# Reshaping a nanobody against Holliday junction resolvase

The surface in question lies on Holliday junction resolvase, an enzyme that cuts four-way DNA junctions. It spans several strands, the loops and helices beside them, and the end of the chain, and it mixes hydrophobic side chains with charged ones. The binder is a nanobody of 125 residues.

Target sequence: MPIKTYHKGARAERELIHFLNARGFSCVRSASSGGYMYPVDVVAMKKDVILTFEIKSWAKKPKLDKSKMARFKEWSANAGAFPFLAWYNENRWRFLTLKQAEENQYEDENWMSLDNLISVFGV

Starting nanobody: EVQLVESGGGLVEAGGSLRLSCVASGLTSNRYMMAWFRQVPGQEREFVSHILWFDGSTYYADSVKGRFTISRDNAKNAMYLQMNELKPDDTAVYYCAAATKPYRPSKLLERADFWGQGTQVTVSS

Computed backbone of the complex, before any changes:
């Protein structure tokens, strides 16, 4: 029995990690399915820059709920990381900063491409 | 040439407030961050707060959380530090710094590309 939703999500996460690795980031992914202990899906590090990602591979534009946002924010702040909501849909990645999400700035023009993310945050 | 100029320092009684300013010239992109550090003579510079220019994200040292607020004015290319509930332990020379990458706070001292000359803040008991 195919579980297309699970395969799509895991594949998308692996593909993001491969893209970041190819651009010189070292990445760590959460091994668990979530919970408050692991509020971050991927941590990417390059030199002295740390990025954190919450990943959604949904067809509809995602929004972070308040409790998830709070845990993600706290974890990222403790690490000195820059947090992003990462949306994979229609074979492309889009990124919103956590601050933009907190300010409810989910309009299409606010989302960065992967190339834009690397241009701003790459080292 | 990039230049950072601090202002707003002075003498204030404990419990009082001050607002520091840092005006930057020559920074032309939104990839950088700006930060405040402080230094007591004979000690290393201590991180106080930073702001990422891209989206305005802020971070504070534990010792100043809830008392200090960092902000920016993109039109003036200026950063501010509102300091409330000042304590004698806040007495220091305050430095503005800028980095061209979003370095984590623990590395910003080593990686900052530009520094101002500092402004003295003295908090009397």
């Amino acid at each position: 029995m195919p579980i297309k939703t699970y395969h799509k999500g895991a594949r998308a996460e692996r593909e993001l990690i491969h893209f970041l690795n190819a651009r010189g980031f070292s990445c760590v992914r959460s091994a668990s399915s979530g919970g408050y202990m692991y509020p971050v899906d991927v941590v990417a590090m390059k030199k002295d820059v740390i990025l954190t990602f919450e990943i959604k591979s949904w067809a509809k534009k995602p929004k972070l709920d308040k409790s998830k946002m709070a845990r993600f924010k706290e974890w990222s702040a403790n690490a000195g990381a820059f947090p992003f909501l990462a949306w994979y849909n229609e074979n492309r990645w889009r990124f919103l900063t956590l601050k933009q999400a907190e300010e409810n700035q989910y309009e299409d023009e606010n989302w960065m491409s992967l190339d834009n993310l690397i241009s701003v945050f790459g080292v | 040439e990039v230049q950072l100029v601090e202002s707003g320092g002075g003498l204030v009684e404990a419990g009082g407030s001050l607002r520091l300013s840092c005006v930057a010239s020559g920074l032309t992109s939104n990839r950088y961050m700006m930060a405040w550090f402080r230094q007591v003579p004979g000690q290393e510079r201590e991180f106080v707060s930073h702001i990422l220019w891209f989206d305005g994200s802020t971070y504070y040292a534990d010792s100043v959380k809830g008392r200090f607020t960092i902000s920016r004015d993109n039109a003036k290319n200026a950063m501010y530090l509102q300091m409330n509930e000042l304590k004698p332990d806040d007495t220091a020379v305050y430095y503005c710094a800028a980095a061209t990458k979003p370095y984590r706070p623990s590395k910003l001292l080593e990686r900052a590309d530009f520094w101002g000359q500092g402004t003295q803040v003295t908090v009397s008991s």

Residues are numbered sequentially along each chain, without an antibody numbering scheme, and every mutation is in the binder. All structures and binding effects here are computed predictions and should not be taken for experimental results. Each step mutates the best design so far and is compared with it. That begins as the starting nanobody, for which no reliable bound pose is predicted.

## CDR3, CDR1 and the target's K47–D48 loop

Step 1 is K107R, in CDR3, and it probably leaves the binder holding the target far more tightly. A well-defined complex appears, with R107 resting against target K47 and D48. It forms a salt bridge with D48, although it also sits near the positive charge of K47. Both lysine and arginine are positive, so the gain plausibly comes from arginine's flat guanidinium group, which offers more hydrogen bond donors. K107R is carried forward.

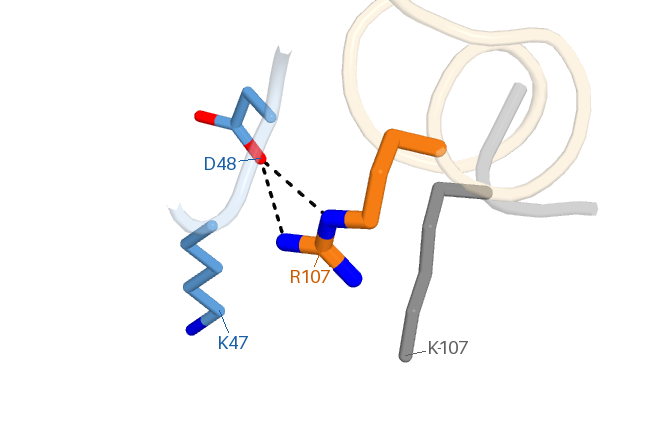
K107R beside target K47 and D48, with the old side chain in gray, the new one in orange and target residues in blue. Here and below, any dashes link polar atoms that lie close in one sampled model; the text follows the consensus of the predictions, so the two can differ.

Step 2 makes M33Q in CDR1, and this variant is predicted to bind more tightly than the best design so far. Neither the methionine nor the more polar glutamine keeps a steady contact with the target, so the contacts do not explain the gain. M33Q joins K107R in the design.

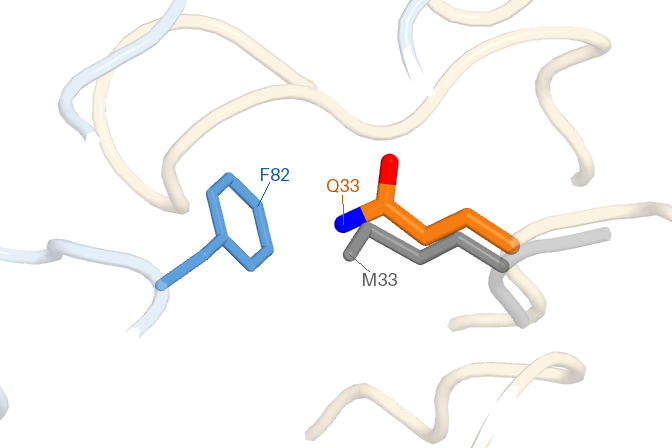
M33Q, shown with target F82.

Step 3 is R107N, which I'd call a heavy loser for predicted binding. Asparagine still touches target D48 and hydrogen bonds to it, including to its backbone, but the salt bridge and the packing against target K47 are gone. Binder R104 also loses its hydrogen bond to the K47 backbone, and binder S57 leaves target K99. A short, neutral side chain seems a poor substitute here, even when it finds hydrogen bonds. R107 stays.

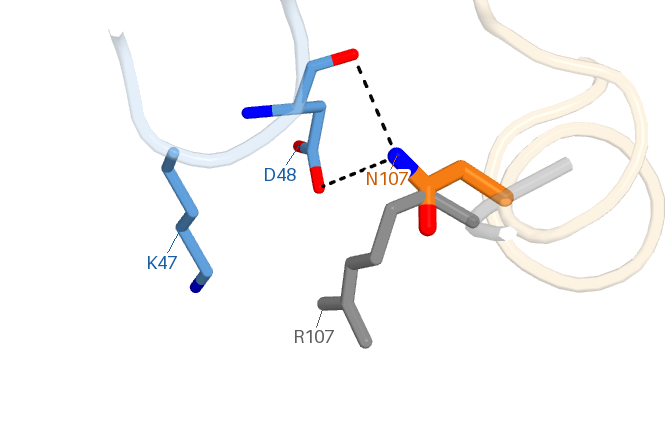
R107N next to target K47 and D48.

Step 4 sets the CDR3 variant P102A against the best design so far, and their predicted binding is much the same. Proline lies against target F82, V120 and F121. Alanine keeps both phenylalanine contacts and, having the backbone NH that proline lacks, makes a backbone hydrogen bond with V120. Binder K101 also gains contacts with target S119 and V120. New contacts need not add up to a net gain, and proline is kept at this step.

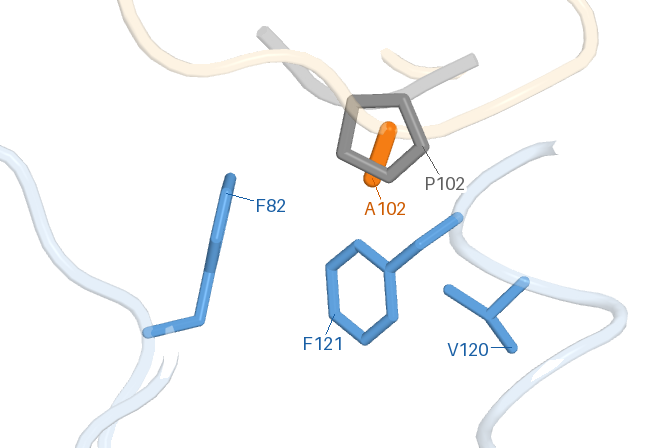
P102A with target F82, V120 and F121.

In step 5, when R104K is applied to CDR3, binding should weaken sharply. Arginine hydrogen bonds to the backbone of target K47, pairs backbone to backbone with D48, and packs against D48 and I50. Lysine moves over to target G80, A81 and F82, while binder R107 and R111 each lose some packing on the K47–D48 loop. The charge is unchanged, which suggests that arginine's shape and hydrogen bonding hold this part of CDR3 in place. R104 stays.

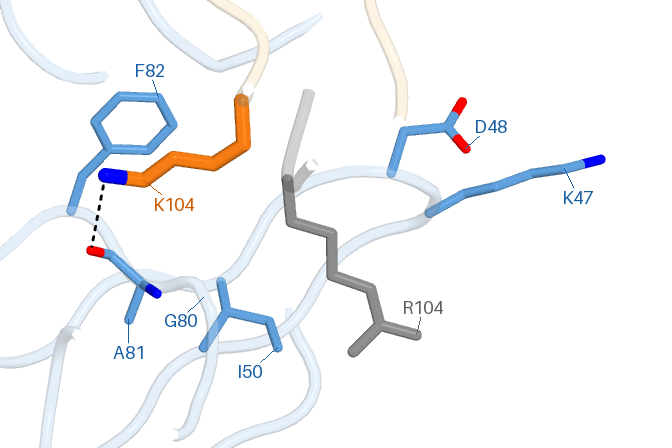
R104K among target K47, D48, I50, G80, A81 and F82.

## CDR2 and the neighboring loops

Step 6 tests F54L in CDR2, and the predicted verdict is that it makes little difference. Phenylalanine sits against target T97, V120 and F121. Leucine keeps T97 and V120 and trades F121 for F84 and M112, while binder H50 picks up target F82. This largely hydrophobic patch appears to accept either an aromatic or an aliphatic side chain. The design keeps F54.

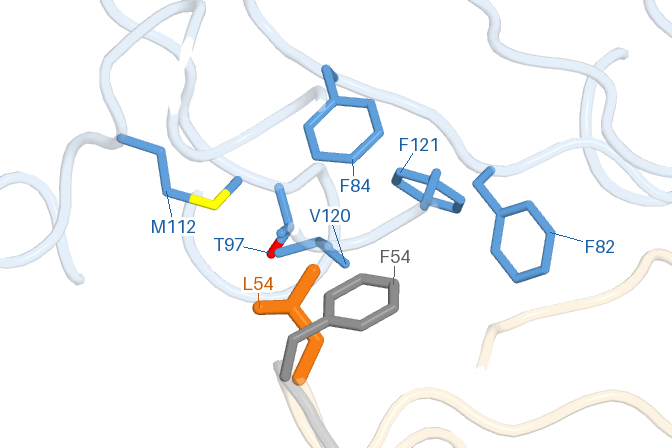
F54L with target F82, F84, T97, M112, V120 and F121.

Step 7, R107K, restores the original CDR3 lysine with Q33 now present, and it probably leaves the binder much weaker. Lysine touches target D48 but forms no salt bridge and no longer packs against K47. Binder R104 again loses its hydrogen bond to the target K47 backbone. Positive charge alone seems insufficient at position 107, and the arginine is retained.

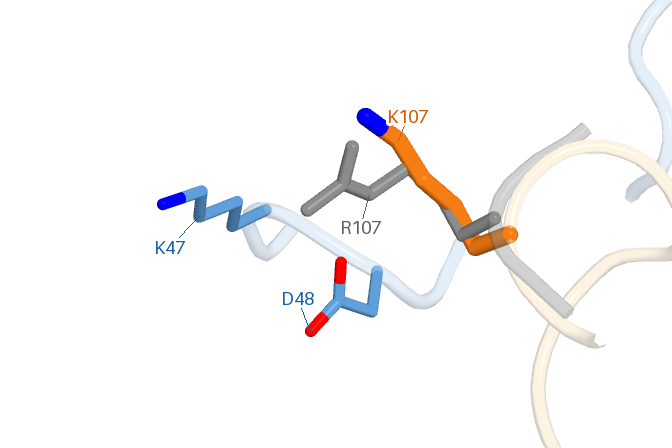
R107K beside target K47 and D48.

Step 8 combines S57F in CDR2 with P102K in CDR3, and the variant is expected to bind far less tightly. No dependable pose remains. S57 had rested against target K99, and P102 against target F82, V120 and F121. A bulky ring may crowd the first site, and a charge may be unwelcome in the second, but the two effects cannot be separated. Neither mutation is kept.

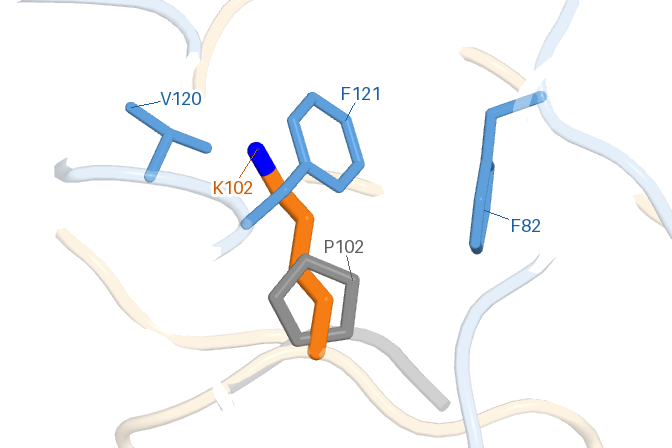
P102K with target F82, V120 and F121.

Step 9 is F54L+S57G, both in CDR2, and I'd call it a big loser in the model. L54 still finds hydrophobic partners, here target F84, M112 and F121, along with T97. G57, however, only grazes target K99. Since F54L alone was neutral, suspicion falls on S57G, by itself or in this pairing. Glycine removes the side chain and may also make the loop too flexible. The pair is set aside.

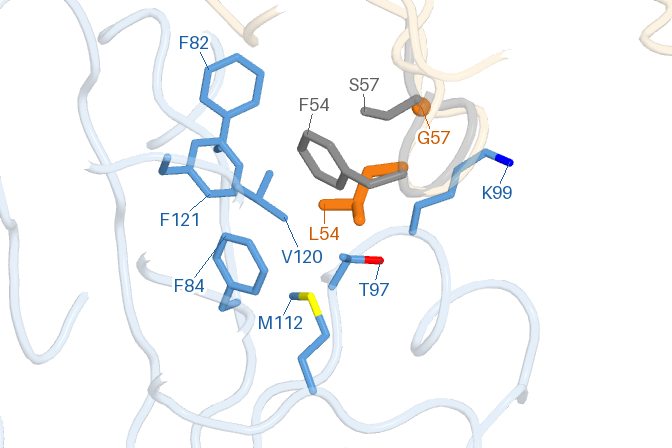
F54L+S57G with target F84, T97, K99, M112, V120 and F121.

Step 10 compares S29D+P102A with the best design so far, and its predicted binding is superior. A102 again contacts target F82 and F121 and makes the backbone hydrogen bond with V120, while binder K101 bonds to the backbone of target S119. Position 29, in CDR1, has no steady target contact as serine or aspartate. P102A alone was neutral, so S29D probably contributes, alone or together with it, though the contacts do not show how. Both are carried forward, alongside M33Q and K107R.

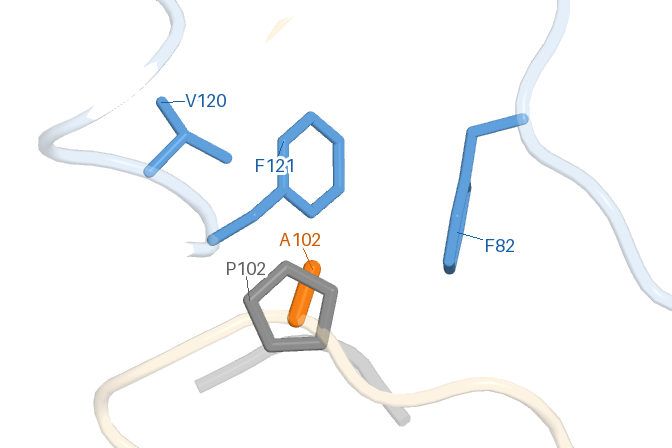
P102A against target F82, V120 and F121.

In step 11, when D55Q+R104H is applied, binding should fall steeply, and the model no longer settles on a pose. D55, in CDR2, had hydrogen bonded to target T97, made a backbone hydrogen bond to K99, and packed against both and Q100. R104 had held the target's K47–D48 loop. Glutamine removes a negative charge near a target lysine, and histidine lacks arginine's reach. Either could be responsible, and both are dropped.

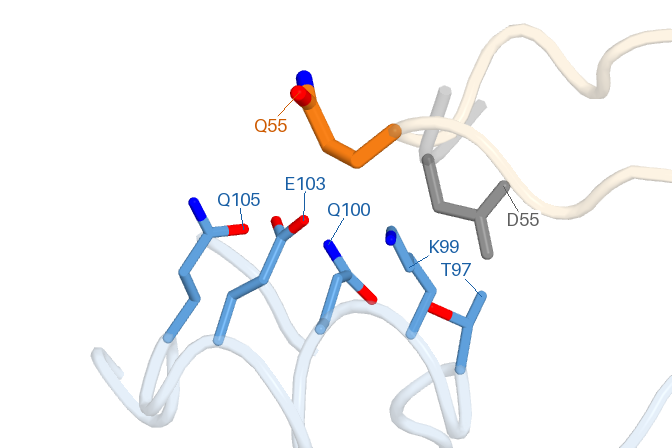
D55Q near target T97, K99, Q100, E103 and Q105.

Step 12 returns to F54L, now with D29 and A102 present, and the modelled effect is again negligible. Leucine contacts target F84, T97, M112 and V120, and binder H50 gains target F82, while binder D55 loses its packing on target Q100. The repeat supports the idea that position 54 has some freedom of shape. F54 remains.

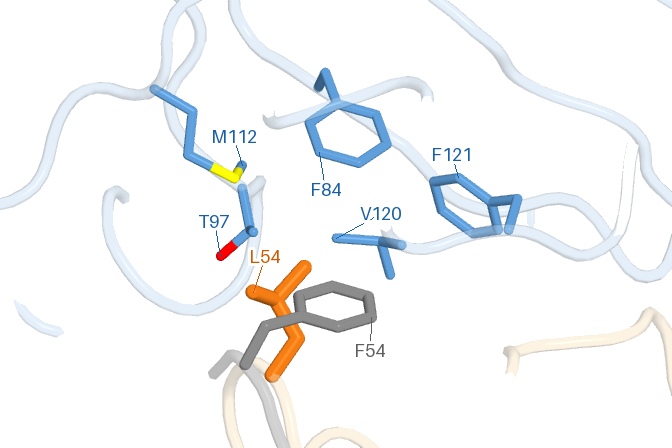
F54L with target F84, T97, M112, V120 and F121.

## CDR3, from the D48 loop to the target's C-terminus

Step 13 is R104N+R107D, which probably leaves the binder holding the target far less tightly. N104 only brushes target D48, G80 and F82, and D107 puts a negative charge beside D48, where there had been a salt bridge. Binder S57 also loses target K99, and binder A102 loses target F82. Charge repulsion and lost reach are both plausible causes, with no way to apportion them. Both arginines stay.

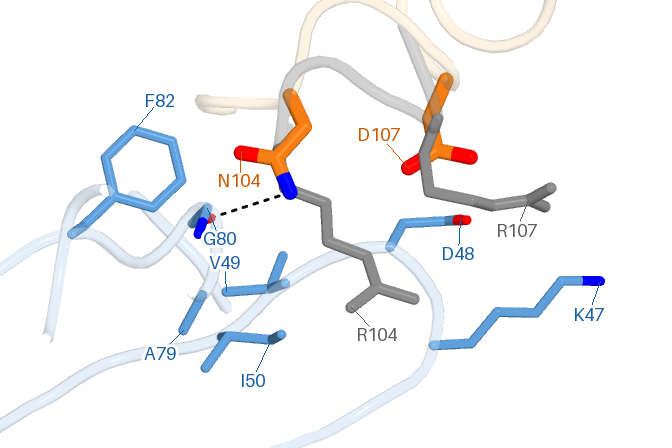
R104N+R107D with target K47, D48, I50, G80 and F82.

Step 14 makes K101Y, and this variant is predicted to bind about as tightly as the best design so far. Lysine hydrogen bonds to the backbone of target S119, whereas tyrosine lies against target V120, F121 and G122. A polar contact seems to be exchanged for packing of similar value, so position 101 does not appear to require a charge. K101 is kept.

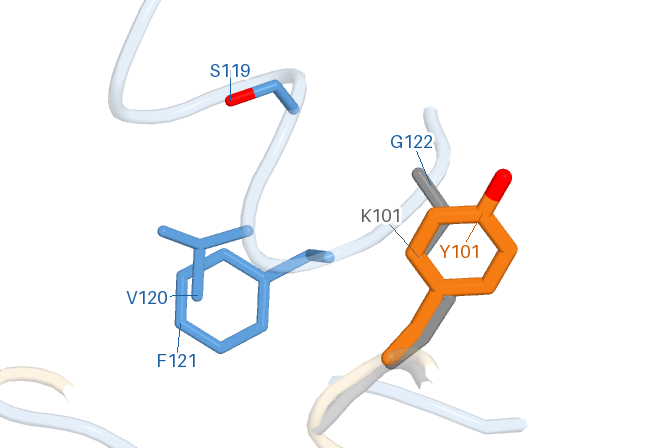
K101Y beside target S119, V120, F121 and G122.

Step 15 is K101R, which I'd call a loser for predicted binding. Arginine keeps the hydrogen bond to the target S119 backbone, adds one to the backbone of G122 and packs against that glycine. Yet binder A102 loses contact with target F82. Size alone is an unlikely cause, since tyrosine was tolerated. Perhaps arginine's particular hydrogen bonds pull the loop slightly out of its seat. Lysine stays.

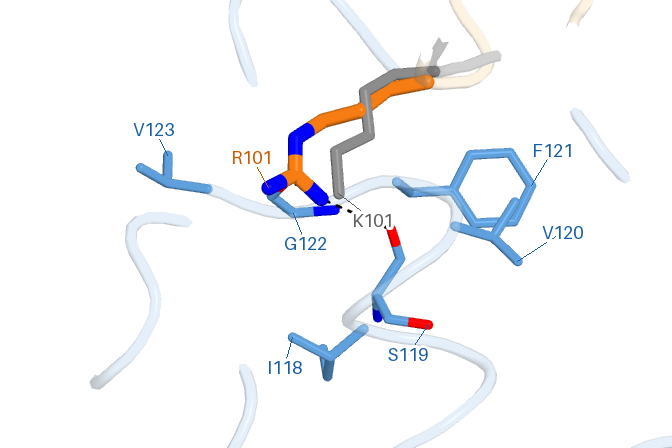
K101R with target S119, V120, F121 and G122.

Step 16 sets Y103F+R107L against the best design so far, and its predicted binding is far inferior, with no trustworthy pose. Y103 and R107 had both packed against target D48. Phenylalanine drops a hydroxyl, and leucine cannot form a salt bridge, so the acid would face a much less polar surface. The other arginine replacements make R107L a likely contributor, but Y103F is not tested alone. Neither is adopted.

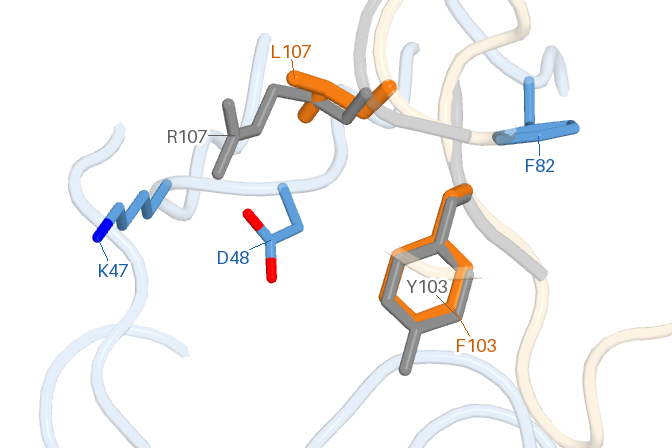
Y103F+R107L near target K47, D48 and F82.

## The hydrophobic patch and the charged loop

In step 17, when F54D is applied to CDR2, binding should weaken greatly, and no convincing pose is found. Phenylalanine had covered target T97, V120 and F121. Aspartate would bring a small, charged group to that patch, where shedding its water is costly. Together with the tolerated leucine, this suggests that position 54 needs hydrophobic bulk. F54 is retained.

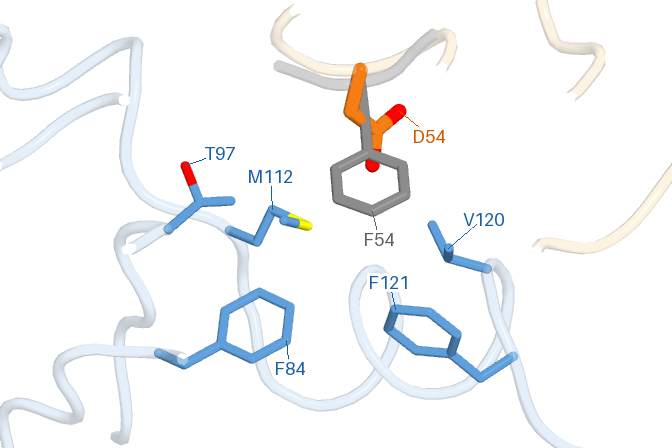
F54D laid onto the earlier design's pose, with target F84, T97, M112, V120 and F121.

Step 18 tests R111D in CDR3, and the predicted verdict is strongly detrimental, with the complex no longer well defined. R111 had packed against target D48 and formed a salt bridge with it, despite lying near target K47. Aspartate removes that pairing and would set one acid against another. The attraction to D48 seems to matter more than any repulsion from K47. R111 stays.

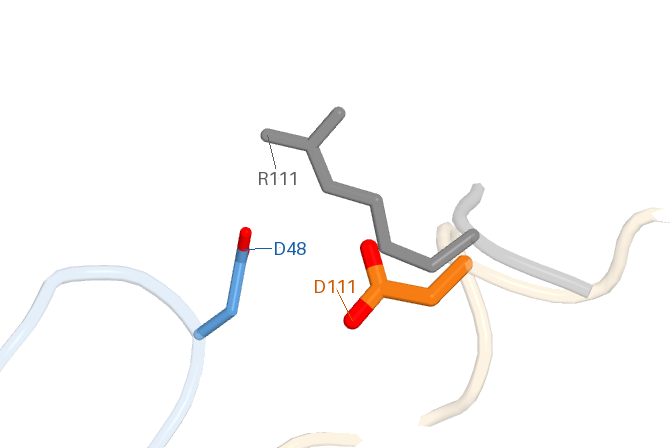
R111D laid onto the earlier design's pose, beside target D48.

## The whole interface

The best design overall is the one from step 10, carrying S29D+M33Q+P102A+K107R. It has a confidently modelled interface and is predicted to bind far better than the starting nanobody.

Final nanobody: EVQLVESGGGLVEAGGSLRLSCVASGLTDNRYQMAWFRQVPGQEREFVSHILWFDGSTYYADSVKGRFTISRDNAKNAMYLQMNELKPDDTAVYYCAAATKAYRPSRLLERADFWGQGTQVTVSS

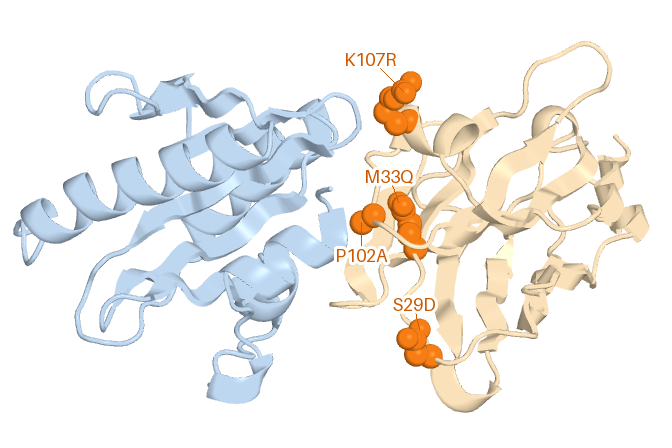
The final complex, with the target in pale blue, the binder in pale orange and side chains that differ from the start as orange spheres.

At the target's K47–D48 loop, the predictions favor three binder arginines. R107 and R111 form salt bridges with D48, while R104 holds the loop's backbone and reaches target I50. Binder Y103 packs alongside them. Even lysine is a poor replacement at 104 or 107, and every variant that puts an acid at 107 or 111 fares badly.

Over target F82, V120 and F121, the predictions favor nonpolar contact, supplied by binder L52, W53, F54 and A102. Position 54 accepts phenylalanine or leucine but not aspartate, and 102 accepts proline or alanine. At 101, lysine and tyrosine both do better than arginine.

Along target T97, K99 and Q100, the predictions favor keeping the small, polar D55 and S57, although each was changed only in combination. They also favor Q33 and, together with A102, D29, for reasons the contacts do not reveal. The main things to avoid are replacing the arginines around target D48, placing charge against the hydrophobic patch, and assuming that extra contacts mean tighter predicted binding.